User: What surface does this nanobody cover on its target, vacuolar protein sorting-associated protein 8 homolog from Clupeocephala?

Target: MVENSDFTPSQVLEFLCSPDDDSRHTERQQVLLELLQVGGVVQFDEGRLLGLAEKAEFYQICEFLYEQKHLYDKILDCYLRDPLRKEEIFNYIHNLLSMPGYSSEEKHCVWDKALLHIAELVTLDPAKSADLVAMHFPEEVRPIITRLQSLSVCVSLYLCLSFSLFRQ

Starting nanobody: QVQLVESGGGLVQPGGSLRLSCVASGFTISSFPMNWFRQAPGKEREFVAGVRHNGSYQYYADSVKGRFTVSRDDAKNTVYLQMNSLKPEDTGVYYCKRNLISYGRDLWGQGTQVTVSS

Predicted complex (target, then binder):
Amino acid sequence: MVENSDFTPSQVLEFLCSPDDDSRHTERQQVLLELLQVGGVVQFDEGRLLGLAEKAEFYQICEFLYEQKHLYDKILDCYLRDPLRKEEIFNYIHNLLSMPGYSSEEKHCVWDKALLHIAELVTLDPAKSADLVAMHFPEEVRPIITRLQSLSVCVSLYLCLSFSLFRQ
Amino acid sequence: QVQLVESGGGLVQPGGSLRLSCVASGFTISSFPMNWFRQAPGKEREFVAGVRHNGSYQYYADSVKGRFTVSRDDAKNTVYLQMNSLKPEDTGVYYCKRNLISYGRDLWGQGTQVTVSS
């Protein structure tokens, strides 16, 4: 038996999070995510892991770690930074606002963060943005349009809200 | 393989009690919220109860508050649903669900039948 062939958990993390170009980045993130979900004997320093994951741009690892700490507004930040998964932000917001088991404060923190970035969300997908506002915060429609009034983004949102409300 | 297996269902009279178990294999539940859903014939699955990972926070549908208790035993990789004061409207197939909101991969058990009738 060769005991000196074992890597420590820290060495495994450093290997997986090492800078690498393009073709292996997605694969390394997926392997690390699977290791974290299995749990068990591998013990990671979560603070160090988060730092390594941020540096490596492993946004799914960051999201997993933030969810362990119930930091749902920071998960929204991860979606905003991840060009491959940015459109999934709408499903994330909808699911969090719709599911029981999240406090009013947790939901409010996520919604406040979403409002802070509302121009970016409407630019990304005005129809999905309109659906979220109409479904969860219909009283926010006018404040959002007023806030965005001088932008082409505001016109796109207004048109999508009109279609969304008309089709009901 | 990764799966959830429910057990403990059965036939019970109104006012009775049942305790459901959900055993996970292929992963550890310690990092996941665990939820119970139910489905009556001809209806959609509806949320019943859940318990968060990392801290003992339980949450319930209004229809079961005060009657049902959800719990987890991470050492046994098991989630429980204690159902008291059962009513005929509690009849249905009860499903265990692993749900991590950021991950997007839902995992459902196969369900266990609960029937409440006189």
């Amino acid at each position: 038996m060769v005991e000196n062939s074992d890597f420590t958990p820290s060495q495994v993390l450093e290997f997986l999070c090492s800078p690498d170009d393009d073709s292996r980045h997605t694969e390394r993130q997926q392997v690390l995510l699977e290791l974290l979900q299995v749990g068990g004997v591998v013990q990671f320093d979560e603070g160090r892991l988060l730092g390594l994951a941020e540096k490596a741009e492993f946004y799914q690892i960051c999201e997993f770690l933030y969810e362990q700490k119930h930091l749902y507004d920071k998960i929204l930040d991860c979606y905003l930074r991840d060009p491959l998964r940015k459109e999934e932000i709408f499903n994330y917001i909808h699911n969090l606002l719709s599911m029981p088991g999240y406090s009013s404060e947790e939901k409010h923190c996520v919604w406040d963060k979403a409002l802070l970035h509302i121009a970016e969300l409407v630019t990304l997908d005005p129809a999905k943005s309109a659906d979220l506002v109409a479904m969860h915060f219909p009283e926010e429609v006018r404040p959002i349009i007023t806030r965005l009034q001088s932008l082409s983004v505001c016109v796109s949102l207004y048109l999508c809200l009109s279609f969304s409300l008309f089709r009901q | 393989q990764v799966q959830l297996v429910e057990s403990g269902g059965g036939l019970v009279q109104p006012g009775g009690s049942l305790r459901l178990s959900c055993v996970a294999s292929g992963f550890t539940i310690s990092s996941f919220p665990m939820n119970w859903f139910r489905q009556a014939p001809g209806k959609e699955r509806e949320f019943v109860a859940g318990v968060r990972h990392n801290g003992s926070y339980q949450y319930y549908a209004d229809s079961v508050k005060g009657r049902f208790t959800v719990s987890r035993d991470d050492a046994k990789n098991t989630v429980y649903l204690q159902m008291n004061s059962l009513k005929p409207e509690d009849t249905g197939v009860y499903y265990c669900k692993r749900n991590l909101i950021s991950y997007g991969r839902d995992l459902w058990g196969q369900g266990t039948q609960v029937t409440v009738s006189s």

Reply: It covers a mostly helical surface. CDR1 lies by target Q37, V38 and Q68, CDR2 meets H70 and the loop around G101, and CDR3 reaches F64, E67 and Y92. Numbering is sequential along each chain, with no antibody scheme. All structures and binding outcomes here are predictions, unsupported by affinity measurements.

User: What do the binder mutations N54S and Y103D do to affinity?

Reply: They lower predicted affinity sharply. Binder N54 hydrogen-bonds to the backbone of target Q68, while Y103 rests against target L33 and bonds to Q37. The variant has no reliable pose, so its contacts are unknown. A shorter reach at 54 or a charge beside leucine could be responsible.

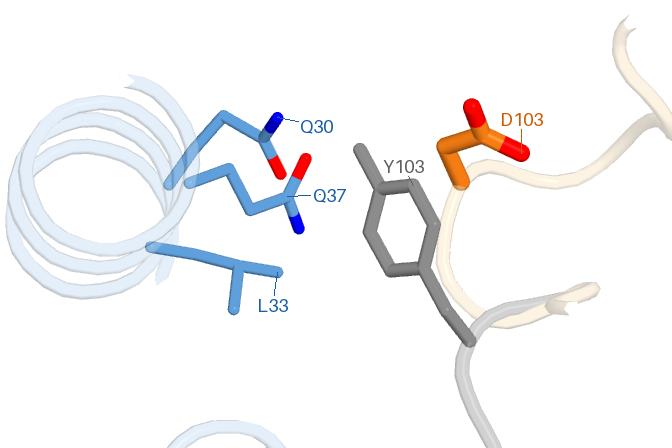
Y103D laid onto the earlier pose near target Q30, L33 and Q37, with the old side chain gray, the new one orange and target residues blue. In every panel, a dashed line is a polar contact in that particular model; the text follows the consensus of the predictions, so the two can differ.

User: If the starting design acquires Y103L alone, which way does binding move?

Reply: Upward, in the prediction. This CDR3 leucine gives up the bond to target Q37, keeps L33 and adds packing against Q60, E63 and F64. Neighboring binder S102 also settles against target Y79 and Y92. A compact hydrophobic side chain seems to fit here, and this becomes the best design so far.

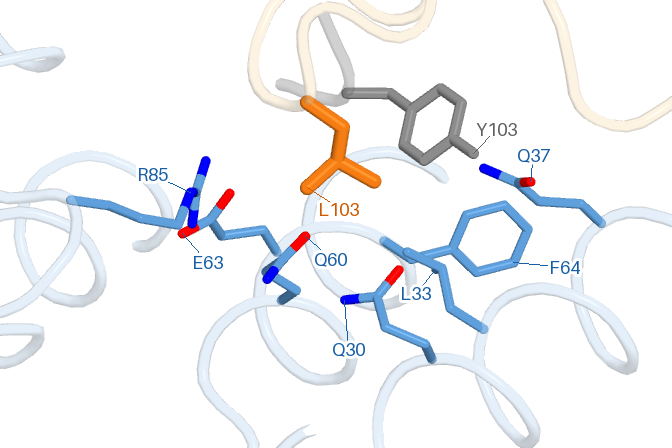
Y103L with target L33, Q37, Q60, E63 and F64.

User: Is a variant adding I29V, P33T, H53N and I101V worth pursuing?

Reply: Yes, it is predicted to bind better. In CDR1, position 29 makes no lasting contact either way, and T33 only grazes target Y102. In CDR2, N53 keeps histidine's bond to the target E67 backbone and trades packing on Q68 and H70 for hydrogen bonding to H70. In CDR3, V101 retains most of isoleucine's contacts, including target Y92 and L96, but loses Y72. No single mutation can be credited, and all four carry forward.

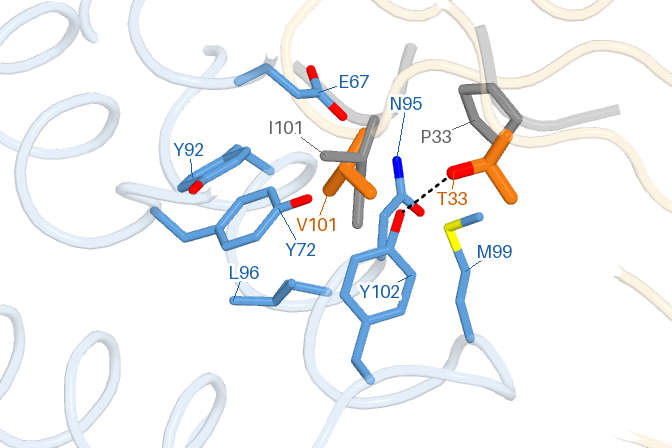
I101V and P33T with target E67, Y72, Y92, L96 and Y102.

User: What do Y59R and S102L do to affinity?

Reply: They cause a large predicted drop. Binder Y59 lies against target P100 and G101, whereas arginine leaves P100 for Y102. Binder S102 bonds to target E67 and nestles against I75 and Y92, whereas leucine moves to E63 and F64, and the pose shifts. Leucine may be too bulky, though the arginine could also contribute.

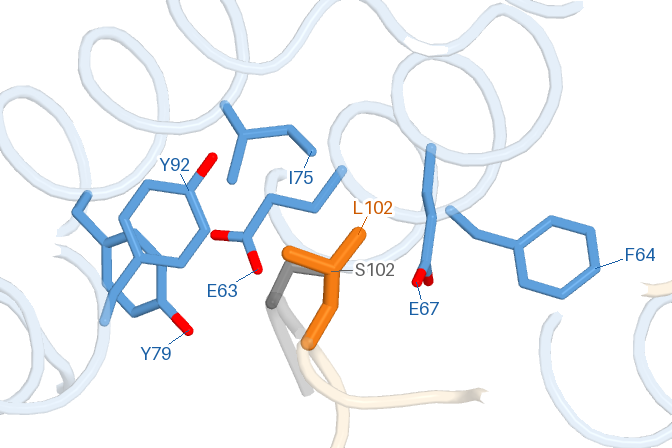
S102L with target E63, F64, E67, I75 and Y92.

User: Suppose the best design so far acquires S30R and R105L. Where does binding go?

Reply: Up, most likely, according to the prediction. Binder position 30 has no persistent contact before or after. In CDR3, R105 only brushes target Q30, L33 and Q37, while leucine packs against Q37, as binder F27 now does too. Snugger packing may explain the gain, but the mutations are not separated. Both are kept.

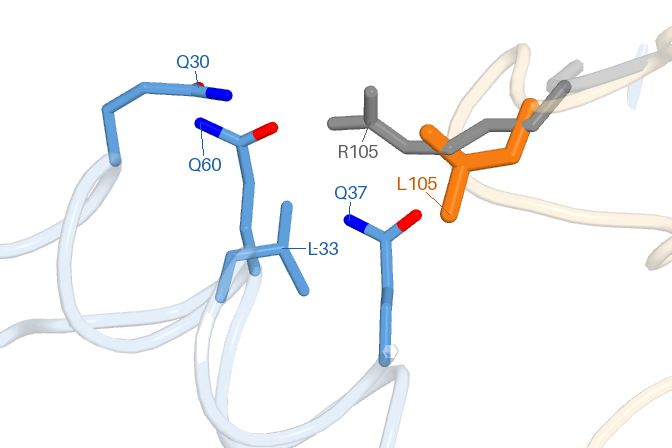
R105L with target Q30, L33, Q37 and Q60.

User: Are S31L and S102A worth pursuing?

Reply: Not for binding, which is predicted to stay about level. Binder L31 keeps serine's backbone bond to target Q68 and adds packing on Q37, F64 and Q68. Binder A102 loses the hydroxyl's bond to target E67 but keeps its backbone bond. The effects could cancel or both be small. Neither is kept.

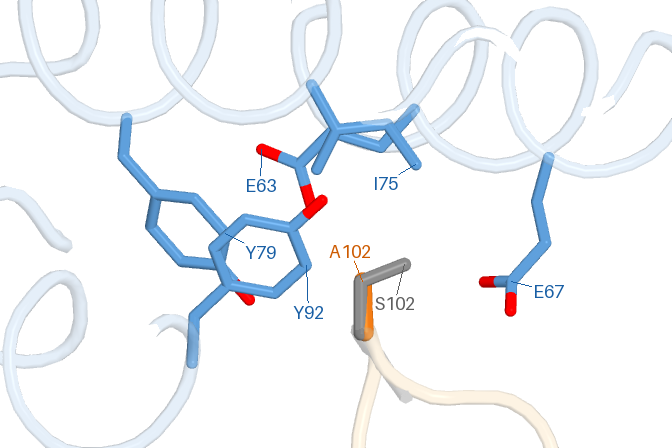
S102A with target E67, Y79 and Y92.

User: What does R52L do to affinity?

Reply: It lowers predicted affinity greatly. In CDR2, R52 forms a salt bridge with target E106, hydrogen-bonds to Y72 and the G101 backbone, and lies against Y102. Leucine has neither the charge nor the hydrogen-bond donors, and only packs on target H70. This step isolates the arginine, so its polar network very likely matters.

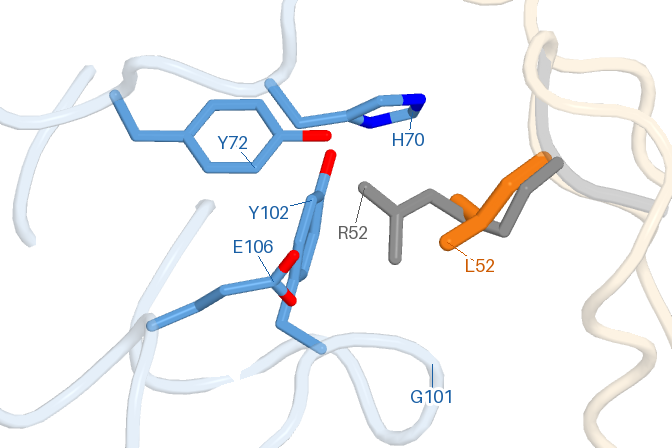
R52L with target H70, Y72, G101, Y102 and E106.

User: With R52Q and L105I in the best design so far, which way would binding move?

Reply: Downward, in the prediction, though less steeply than in the previous step. Binder Q52 keeps the bond to the target G101 backbone and adds one to H70, but loses Y72, Y102 and the E106 salt bridge. Binder I105 loses leucine's packing on target Q37. Glutamine may partly stand in for arginine, but either mutation could contribute to the decline.

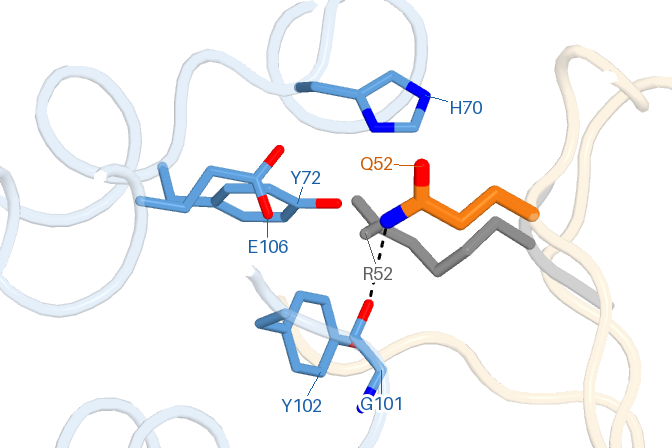
R52Q with target H70, Y72, G101, Y102 and E106.

User: Is the variant with F27Y and S31P worth pursuing?

Reply: Not for binding, as the prediction hardly moves. In CDR1, Y27 rests on target Q37 just as phenylalanine does. Binder P31 adds contact with target F64 and preserves the backbone bond to Q68. The existing contacts at both positions survive, which may explain the tie. The best design so far stands.

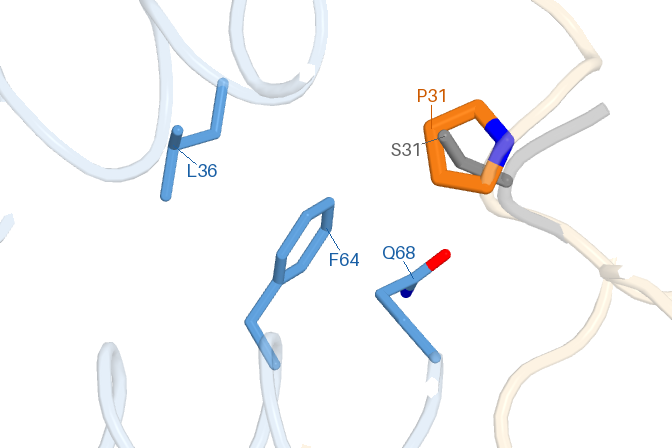
S31P with target L36, F64 and Q68.

User: What does S102A do by itself?

Reply: Nothing meaningful; predicted affinity holds steady. Alanine loses the side-chain bond to target E67 but retains the backbone bond and the packing against Y79 and Y92. The hydroxyl therefore looks dispensable, and small size may matter more. Serine stays.

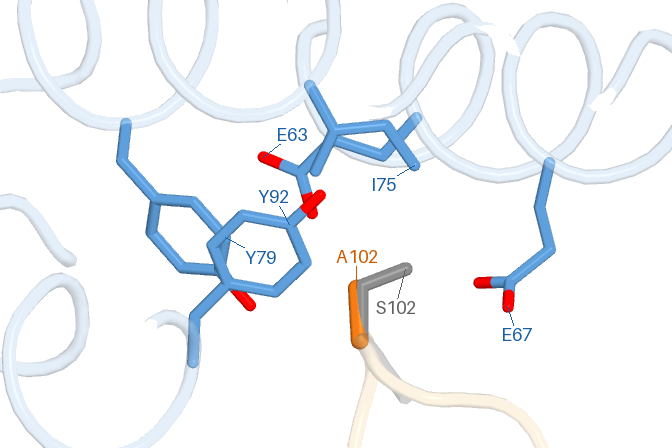
S102A with target E63, E67, Y79 and Y92.

User: If the best design so far takes on R52S and S102V, where does binding head?

Reply: Far downward, the prediction says. Binder S52 loses arginine's network and only skims target H70. Binder V102 leaves target E67, Y79 and Y92 for Q60, E63 and F64, and the pose shifts. That echoes leucine at 102 and suggests crowding, but losing R52 might explain the drop alone.

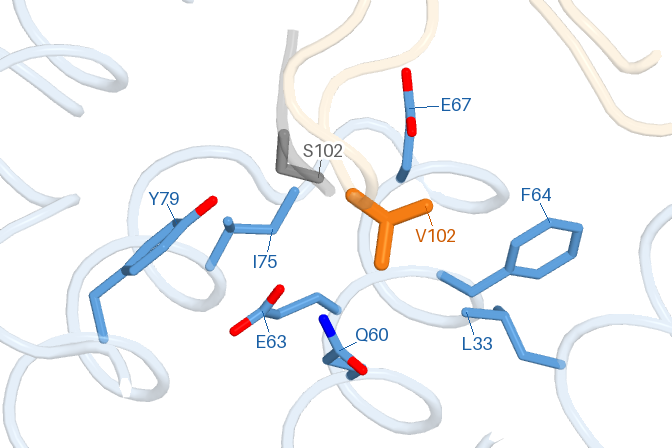
S102V with target Q60, E63, F64, E67 and Y79.

User: Is S31L worth pursuing on its own?

Reply: Not for binding, which is predicted to be essentially unchanged. Leucine again adds packing on target Q37, F64 and Q68 while keeping serine's backbone bond. The contacts don't explain why this brings no gain, and it is not kept.

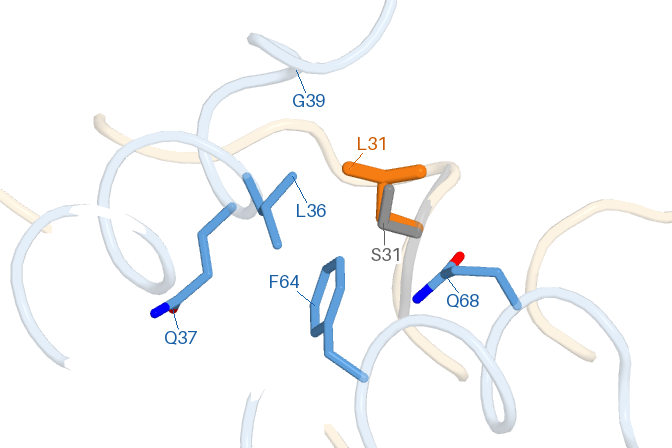
S31L with target Q37, F64 and Q68.

User: What do N54V, Y59D, L100A and V101A do to affinity?

Reply: They reduce predicted affinity severely. In CDR2, V54 cannot make asparagine's hydrogen bonds to target Q68, and D59 loses tyrosine's packing on P100 and G101. In CDR3, A100 gives up leucine's packing on target F64 and E67, while A101 keeps its backbone bond to E67 but loses Y92 and L96. The interface thins in several places, so the blame cannot be apportioned.

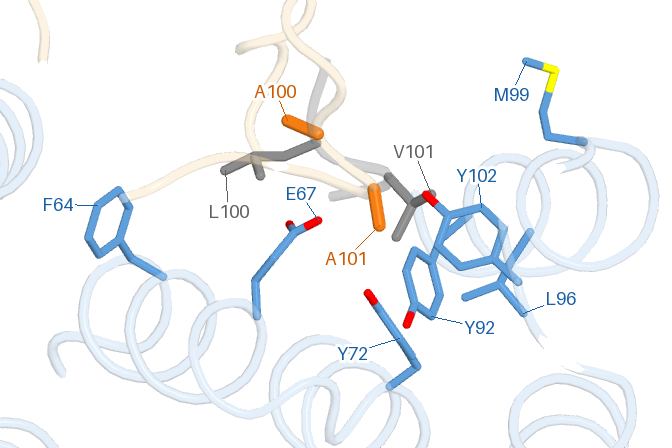
V101A and L100A with target F64, E67, Y72, Y92 and L96.

User: Given only S31P, which way would the best design so far move?

Reply: Probably nowhere; predicted binding stays flat. Proline touches target F64 and retains serine's backbone bond to Q68. Since proline has no backbone NH, that bond presumably uses the carbonyl, which any residue can offer. The mutation is not kept.

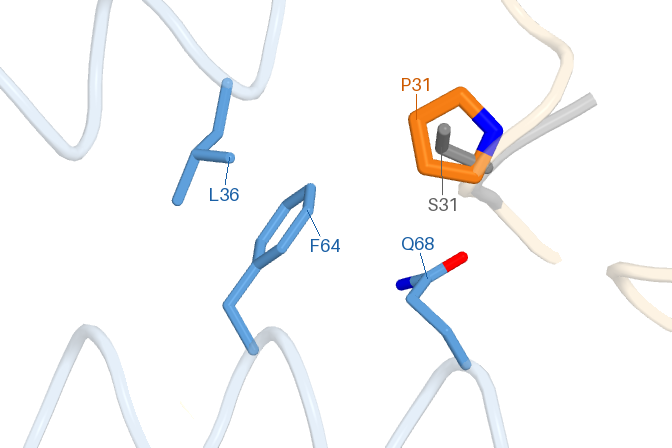
S31P with target F64 and Q68.

User: Is the S31F variant worth pursuing?

Reply: Not for binding, which is predicted to be about the same. The ring spreads across target Q37, G39, F64 and Q68, and the backbone bond persists, while binder N54 loses a bond to Q68. Position 31 appears to accept very different shapes without rewarding them, so serine remains.

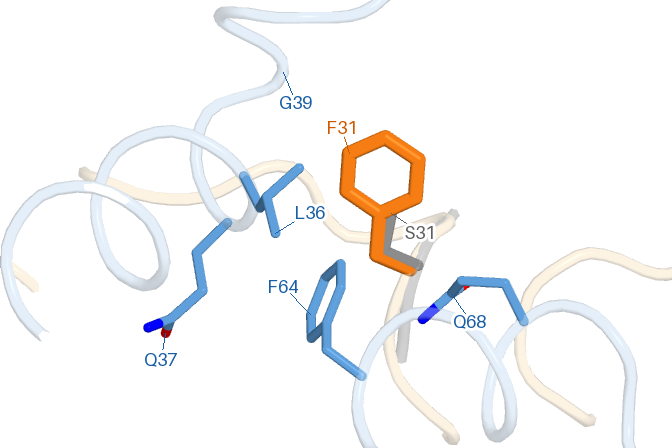
S31F with target Q37, G39, F64 and Q68.

User: Which design is best overall?

Reply: The one carrying I29V, S30R, P33T, H53N, I101V, Y103L and R105L. It is predicted to bind far better than the start, with a confidently modelled interface.

Final nanobody: QVQLVESGGGLVQPGGSLRLSCVASGFTVRSFTMNWFRQAPGKEREFVAGVRNNGSYQYYADSVKGRFTVSRDDAKNTVYLQMNSLKPEDTGVYYCKRNLVSLGLDLWGQGTQVTVSS

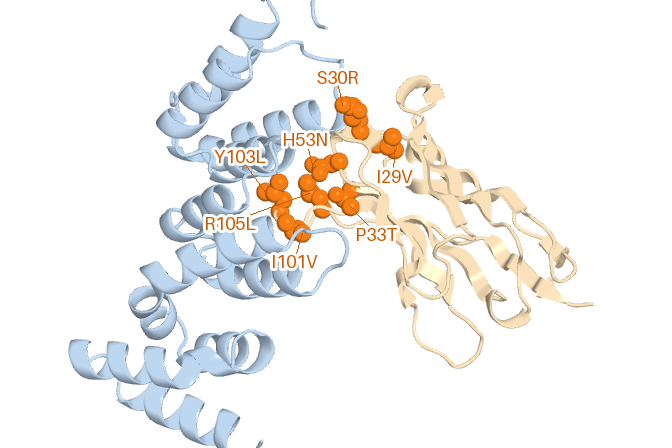
The whole final complex, with the target pale blue, the binder pale orange and side chains that differ from the start as orange spheres.

User: What does this target want from a binder?

Reply: The predictions most clearly favor arginine at binder 52, reaching target E106, Y72 and G101, and leucine at binder 103, against target Q60, E63 and F64. They also suggest a small residue at binder 102, serine or alanine, whose backbone can bond to target E67.

With evidence only from combined mutations, they favor hydrophobic side chains at binder 100, 101 and 105, covering target F64, the Y92 and L96 patch, and Q37 respectively. The same caveat applies to asparagines at binder 53 and 54, bonding to target H70 and Q68, and tyrosine at binder 59, over target P100.

Extra bulk at binder 31 brings no predicted benefit. Above all, the predictions argue against replacing R52, and more tentatively against enlarging 102, trimming 100 and 101 to alanine, or placing a charge at 59 or 103.